Shaping a nanobody against an SMI1/KNR4 family protein

The target, an SMI1/KNR4 family protein from Bacillales: MIFEKISFYPGKITYEDFDIDINKPLDFEDDGLKEDMFKVQYPDNFILDIGWYSGVNKFNIYIIKDFDWDNPIKKTECDLVDLYSKTETYAVYIRDLLSN

The starting binder, a nanobody of 118 residues: EVQLQASGGGLVQPGGSLRLSCAASGITVSTLFMSWYRQAPGKQREVVATISRRGNTYYQDSVEGRFTISRDMAKNTVYLQMNSLKPEDTAVYFCNADDVNDADVEYWGQGTQVTVSS

Co-folded model of the target and the binder:
């Protein structure tokens, strides 16, 4: 699993459909790149969401609160080279928000 | 204009120490979620240390206990104190900030090279 060493505590992975290897170039036809690739559900209705938008050929990473997809808490576009680090940073960001 | 200026890199022997600085202008460091990233040649960029708006700190397992992130509000600067340096810490180090008031805005500093070699 691409995110094996990232702690998502206290979130729970609710969707994971990754066919990519972070150490290889993306294969747009074979790597399962789609809008719904990875999702973590957190307390207080935070969601960490990762997908692929083929219109710009980028991963999109969102932090969503209260199902308000129109107004994300954070969002970023990134290439594969930054996917792991941005995912880890966003997991830390949510954990910090929850720690009060 | 927001700028992050990273400095403090250099050549050091294993077991040595360096302190990196990330000076911010055009924005106040206390309003930012700030991180140090590093990238070695041929490797993925990785986050090594983070300091939140509230001052909470978070570390990658490989640097915890050796690196300390801190900030000085009066100088509008974030620091990375790196102790017990190892050859594996050799990388270009970048500071990065997420603007907590704008979901899709982040800032990157220029890299500063850290080389740990005997």
């Amino acid at each position: 699993m691409i995110f094996e060493k990232i702690s998502f505590y206290p979130g729970k992975i609710t969707y994971e459909d990754f066919d990519i290897d972070i150490n290889k170039p993306l294969d747009f036809e074979d790597d399962g790149l789609k809008e719904d690739m990875f999702k973590v559900q957190y307390p207080d209705n935070f969601i960490l969401d990762i997908g692929w938008y083929s219109g710009v050929n980028k991963f999109n990473i969102y932090i969503i609160k209260d199902f308000d997809w129109d107004n994300p808490i954070k969002k970023t576009e990134c290439d594969l080279v930054d996917l792991y680090s941005k995912t880890e940073t966003y997991a830390v960001y949510i954990r910090d928000l929850l720690s009060n | 204009e927001v700028q992050l200026q990273a400095s403090g890199g250099g050549l050091v022997q294993p077991g040595g120490s360096l302190r990196l600085s990330c000076a911010a202008s055009g924005i106040t460091v206390s309003t930012l979620f700030m991180s140090w990233y590093r990238q070695a040649p041929g490797k993925q960029r990785e986050v090594v240390a983070t300091i939140s708006r509230r001052g909470n700190t978070y570390y990658q397992d490989s640097v915890e206990g050796r690196f300390t992130i801190s900030r000085d509000m009066a100088k509008n600067t974030v620091y990375l104190q790196m102790n017990s340096l190892k050859p594996e810490d050799t990388a270009v180090y970048f500071c990065n900030a997420d603007d907590v008031n704008d979901a899709d805005v982040e800032y990157w500093g220029q890299g500063t090279q850290v080389t740990v070699s005997s």

The site centres on a target helix carrying S85, K86, E88, T89, V92, Y93, R95, D96 and L97, beside a strand carrying K74 and K75. The binder's framework, CDR1 and CDR2 meet the helix, while CDR3 reaches both helix and strand. Numbering runs sequentially along each chain, without an antibody scheme.

Every structure and binding effect described here is predicted by computation, not measured. Substitutions are always in the binder, and each mutant is built on and compared with the reference, the best design so far.

Problem: Is R54K expected to increase the binder's affinity for the target?

Solution: Yes, an increase is expected. In CDR2, the arginine only grazes target N100, whereas the lysine hydrogen bonds to the backbone of target D96 and S99. Its amino group plausibly suits the carbonyls exposed where the helix ends. Binder Q44 and D99 lose contacts, but the mutant becomes the reference.

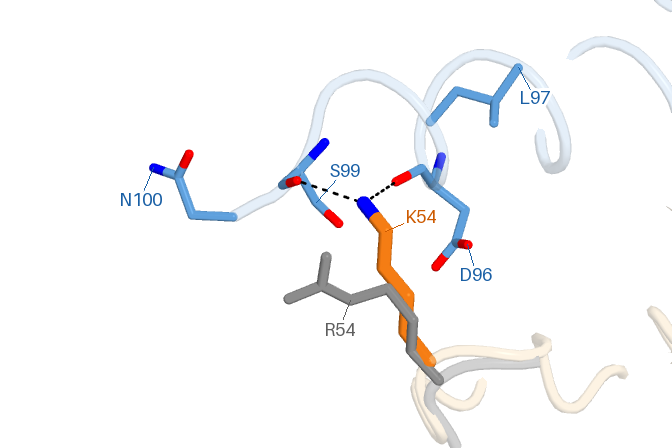
R54K near target D96, S99 and N100, with the old side chain gray, the new one orange and target residues blue. Throughout, dashed lines are the polar contacts of just the one model drawn; only those that persist from model to model count as bonds in the text.

Problem: Could E106D weaken the interaction with the target?

Solution: Yes, it likely weakens it greatly. Either acid at this CDR3 position forms a salt bridge with target K86. Binder D98 stops packing against target K74, though binder F33, Q44 and T50 gain packing. The shorter aspartate may pull the loop out of place to reach K86, but the contacts do not explain so large a drop. E106 stays.

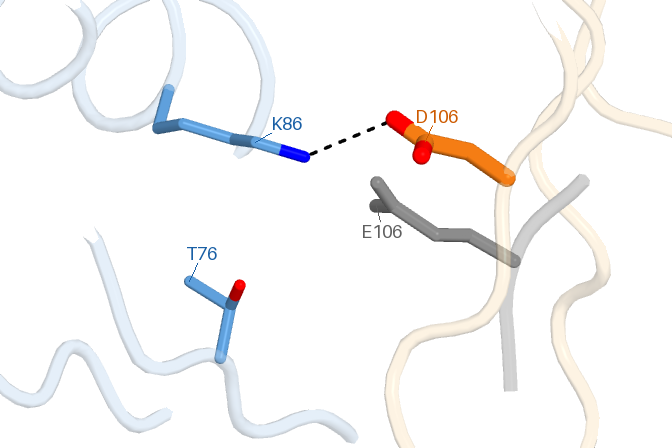
E106D with target T76 and K86.

Problem: Is the D102Y mutant an improvement over the reference for binding the target?

Solution: Yes, a predicted improvement. The CDR3 aspartate hardly meets target K74, while the tyrosine hydrogen bonds to it through the backbone. Binder T50 also gains packing on target V92, and binder Y58 on target R95. The ring itself shows no packing on the target, so it may act by settling the loop. This mutant is the new reference.

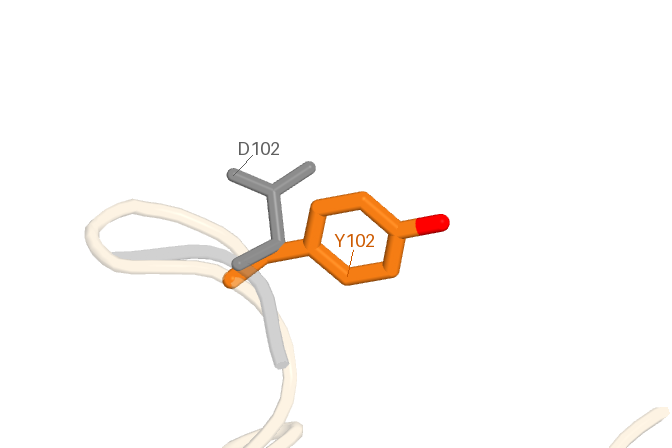
D102Y, with no target residue near enough to be drawn.

Problem: Can Y58T be regarded as beneficial for engagement of the target?

Solution: No, it is predicted to be highly detrimental. The CDR2 tyrosine lies across target V92, R95 and D96 and hydrogen bonds to D96. Threonine merely brushes V92, and binder T50 and N56 lose contacts too. A short side chain probably cannot both cover this helix face and reach the acid. Y58 stays.

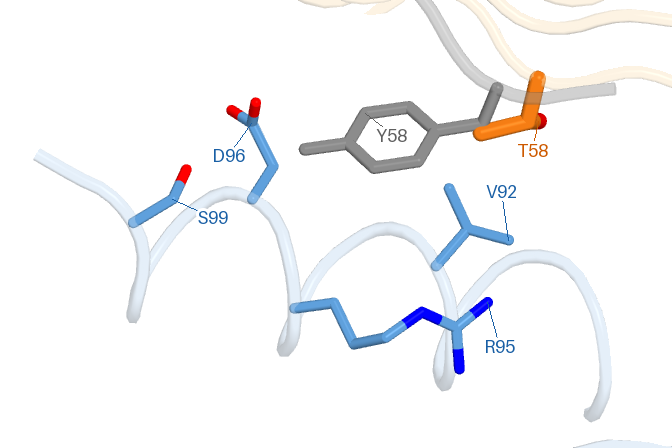
Y58T with target V92, R95 and D96.

Problem: Could you tell me whether F33Y improves this binder's affinity for the target?

Solution: No, predicted affinity drops sharply. The CDR1 phenylalanine packs against target V92 and Y93. Tyrosine keeps Y93 but trades V92 for target D96, to which it hydrogen bonds, while binder D98 shifts its packing from target K74 to Y93. The hydroxyl may crowd an acid that CDR2 already serves, though the contacts leave the cause uncertain. F33 is kept.

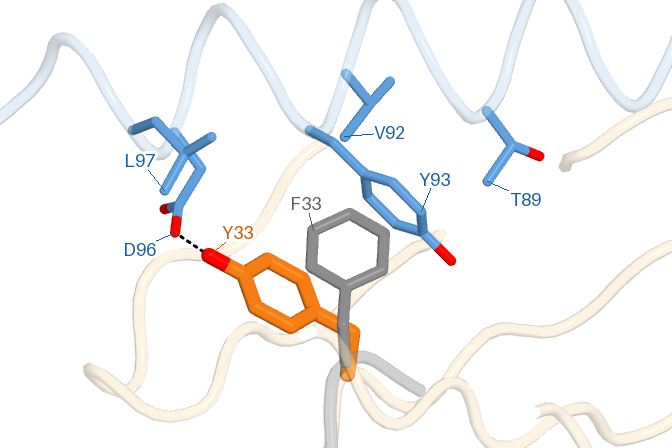
F33Y with target V92, Y93 and D96.

Problem: Is A103L expected to raise affinity for the target?

Solution: No; a large decrease is expected. The CDR3 alanine sits against the target strand, making backbone hydrogen bonds with K74 and K75. Leucine packs against both lysines but loses those bonds, and binder D104 slides from target K75 to T76. A bulky hydrophobic side chain probably fits poorly along this charged strand. The reference is unchanged.

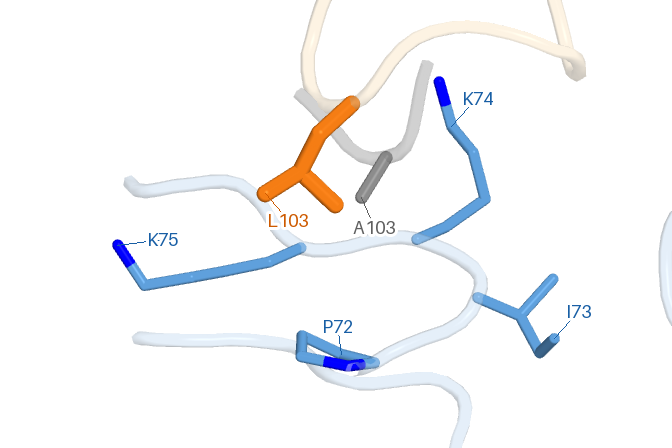
A103L with target I73, K74 and K75.

Problem: Could D98Y weaken the interaction with the target?

Solution: Yes, it likely weakens it severely. The CDR3 aspartate packs against target K74 and forms a salt bridge with it. The mutant cannot be placed reliably on the target, so its contacts are unknown. Replacing a small acid with a large neutral ring presumably removes a useful charge pair and may crowd the loop. D98 stays.

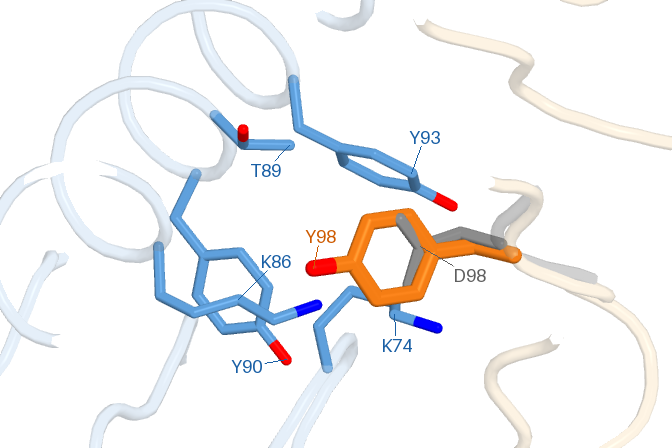
D98Y laid onto the earlier design's pose, with target K74, K86 and Y93.

Problem: Does the mutant combining N56K, Y58N, D99W and D104Y bind the target better than the reference?

Solution: No, it is a long step backward in the prediction. In the reference, binder N56 hydrogen bonds to target D96 and S99, binder Y58 covers the helix, binder D99 grazes target K74 and binder D104 rests on target K75. No dependable binding arrangement emerges for the mutant. Losing the ring at 58 is a plausible cause, but the substitutions cannot be judged separately, and none is kept.

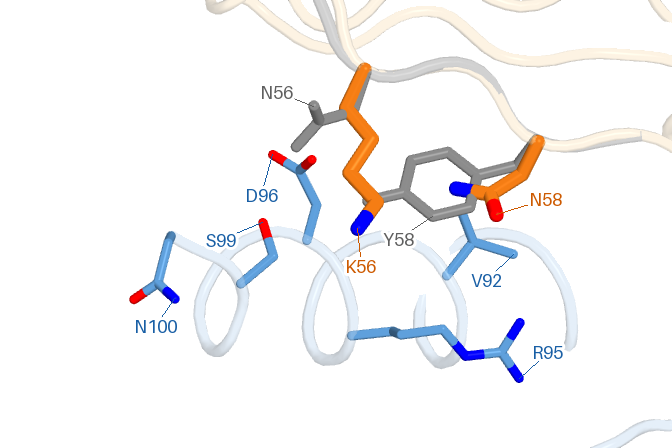
Y58N and N56K laid onto the earlier design's pose, with target V92, R95, D96 and S99.

Problem: Can R53S, V100I, A103D and V105A together be regarded as beneficial for engaging the target?

Solution: Yes, they are predicted to be beneficial. In CDR3, V100 packs only against target Y93, while isoleucine also reaches target K74 and L97. Binder D103 packs against target K75 and hydrogen bonds to its backbone, though alanine's contacts with K74 are gone. Binder position 53, in CDR2, has no lasting contact either way, and position 105 gives up a faint one with target K74. Elsewhere, binder F33 moves from target V92 to D96, and binder D98 gains a hydrogen bond to target Y93. Fuller hydrophobic packing and an acid near the lysines may both help, but neither is tested alone. All four enter the reference.

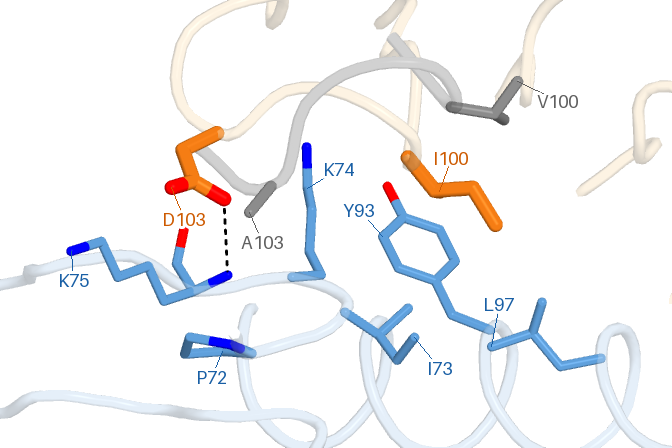
A103D and V100I with target K74, K75, Y93 and L97.

Problem: Would you say that S52N, K54N, I100T and D103A together improve affinity for the target?

Solution: No, computed affinity falls steeply. Beforehand, binder S52 and K54 hydrogen bond around target D96, binder I100 packs among target K74, Y93 and L97, and binder D103 holds target K75. Afterwards, the model finds no trustworthy pose. A shorter reach at 54 or a polar group at 100 could contribute, but the blame cannot be divided. The reference stands.

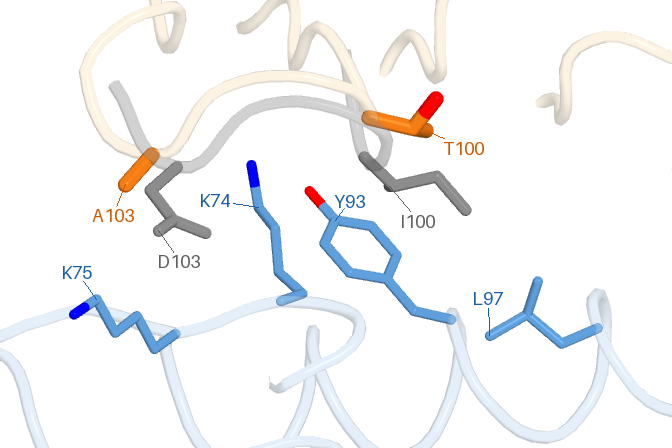
I100T and D103A laid onto the earlier design's pose, with target K74, K75, Y93 and L97.

Problem: Are S52Y, I100L, Y102F and D103F together expected to increase affinity for the target?

Solution: No; a large decrease is expected. Rings replace the small serine bonded to target D96 and the aspartate bonded to target K75. The side chain beside target Y93 and L97 changes its branching, and binder residue 102, whose backbone meets target K74, loses its hydroxyl. The mutant's placement is too uncertain to read contacts from. Crowding at 52 or 103 is only a possibility, and nothing is carried forward.

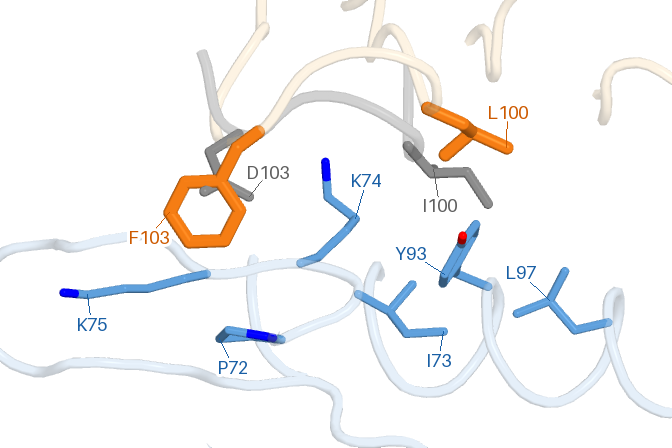
D103F and I100L with target K74, K75, Y93 and L97.

Problem: Could I100W weaken the interaction with the target?

Solution: Yes, it likely weakens it. Tryptophan retains isoleucine's packing against target K74 and L97 but loses target Y93, and the backbone hydrogen bond between binder D99 and target K74 disappears. The broad, rigid ring seems unable to nestle against the whole patch. I100 stays.

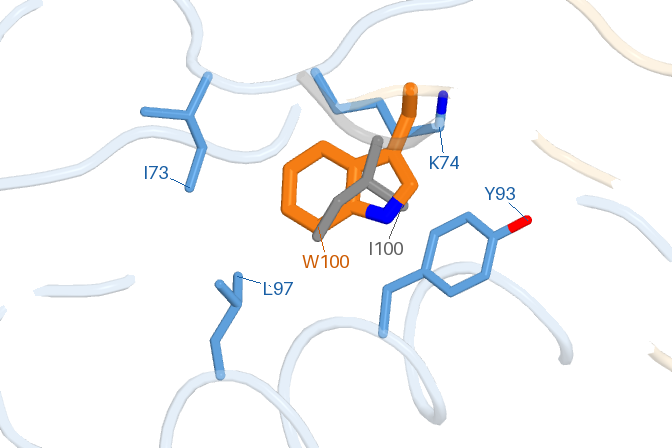
I100W with target K74, Y93 and L97.

Problem: Is the mutant with F33W, N56L, Y58L and D99G an improvement over the reference?

Solution: No, it is modelled as a major step backward. Leucine side chains cannot supply the hydrogen bonds that binder N56 and Y58 make to target D96. Tryptophan enlarges the ring against target Y93 and D96, and glycine may loosen the backbone bonded to target K74. With no convincing pose and so many simultaneous changes, these remain possible causes only. The reference holds.

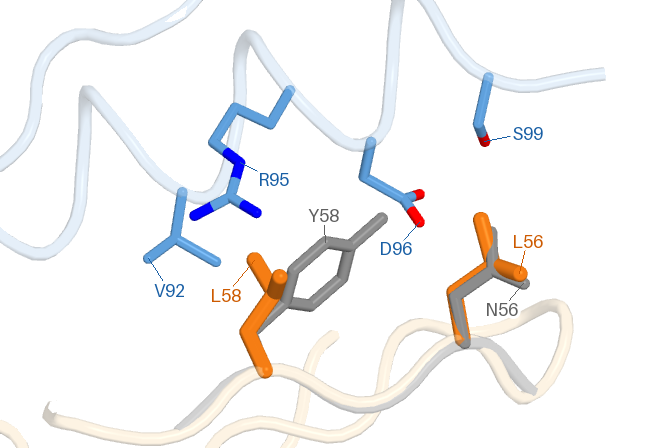
Y58L and N56L laid onto the earlier design's pose, with target V92, R95, D96 and S99.

Problem: Can I100A be regarded as beneficial for engagement of the target?

Solution: No, it is predicted to be detrimental. Alanine touches target Y93 but falls short of K74 and L97. Binder D98 also loses its hold on target Y93, and binder D99 its backbone bond to target K74. Together with the tryptophan result, this suggests that the patch prefers a medium-sized hydrophobic side chain. I100 is kept.

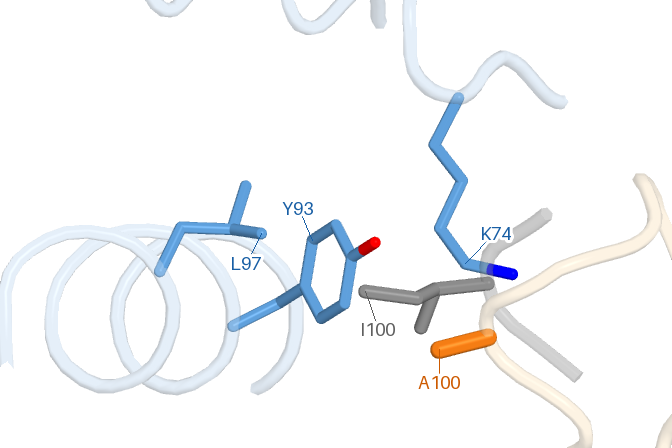
I100A with target K74, Y93 and L97.

Problem: Could you tell me whether Y58N improves this binder's affinity for the target?

Solution: No, predicted affinity drops sharply. Asparagine still packs against target V92 and hydrogen bonds to target R95, but tyrosine's packing on R95 and all its contact with target D96 are lost. A new salt bridge between binder R45 and target D82 does not compensate. As with threonine, the likely shortfall is in reach and surface. Y58 stays.

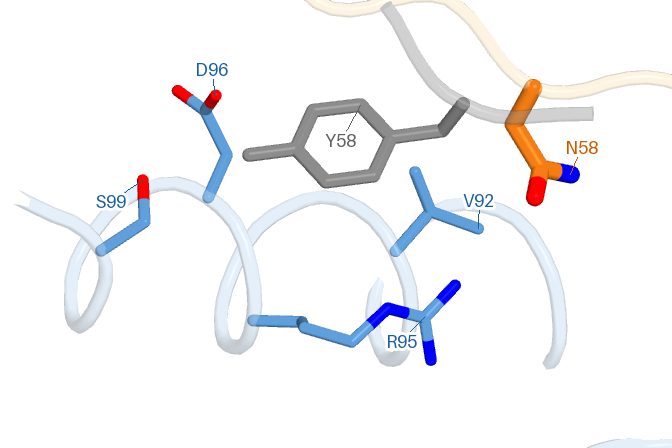
Y58N with target V92, R95 and D96.

Problem: Are T50S, S52T, K54R and I100L together expected to increase affinity for the target?

Solution: No; a large decrease is expected. Each substitution is chemically mild, yet each alters a working contact: binder T50 with target V92, S52 with target D96, K54 with the backbone of target D96 and S99, and I100 with the patch around target Y93. No reliable pose results. K54R undoes an earlier gain, but its share of this loss is unknown. The reference is unchanged.

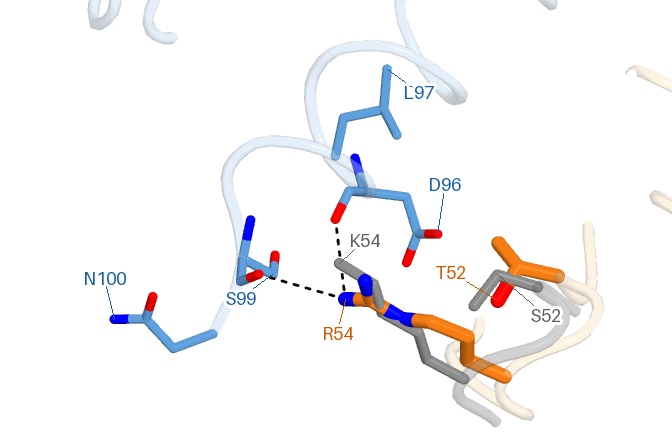
K54R and S52T with target D96, L97, S99 and N100.

The best design overall carries R53S, R54K, V100I, D102Y, A103D and V105A. It is predicted to bind far better than the start, and its interface is modelled with confidence.

Its sequence: EVQLQASGGGLVQPGGSLRLSCAASGITVSTLFMSWYRQAPGKQREVVATISSKGNTYYQDSVEGRFTISRDMAKNTVYLQMNSLKPEDTAVYFCNADDINYDDAEYWGQGTQVTVSS

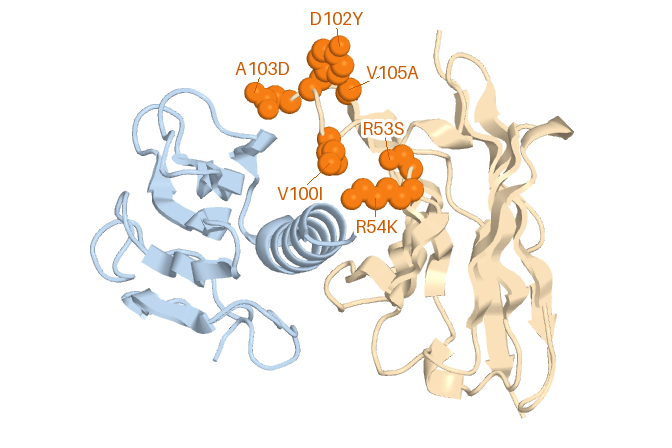
The whole final complex, with the target pale blue, the binder pale orange and side chains that differ from the start as orange spheres.

On the target helix, the predictions favor tyrosine at binder position 58 to span V92, R95 and D96, phenylalanine at 33 against Y93, and lysine at 54 to reach the backbone of D96 and S99. Binder S52 and N56 add hydrogen bonds to target D96, and framework residues Y37 and V47 meet target S85, E88 and T89, although none of these four is varied alone.

In CDR3, they favor aspartate at 98 for target K74, glutamate at 106 for target K86, and a medium hydrophobic side chain such as isoleucine at 100, among target K74, Y93 and L97. Tyrosine is preferred to aspartate at 102, and alanine or aspartate at 103 allows hydrogen bonding along the target strand.

The predictions argue against shrinking binder residue 58, adding a hydroxyl at 33, shortening the acid at 106, or putting a ring at 98, leucine at 103, or a very large or very small side chain at 100. They also caution against changing several established contacts at once, even conservatively.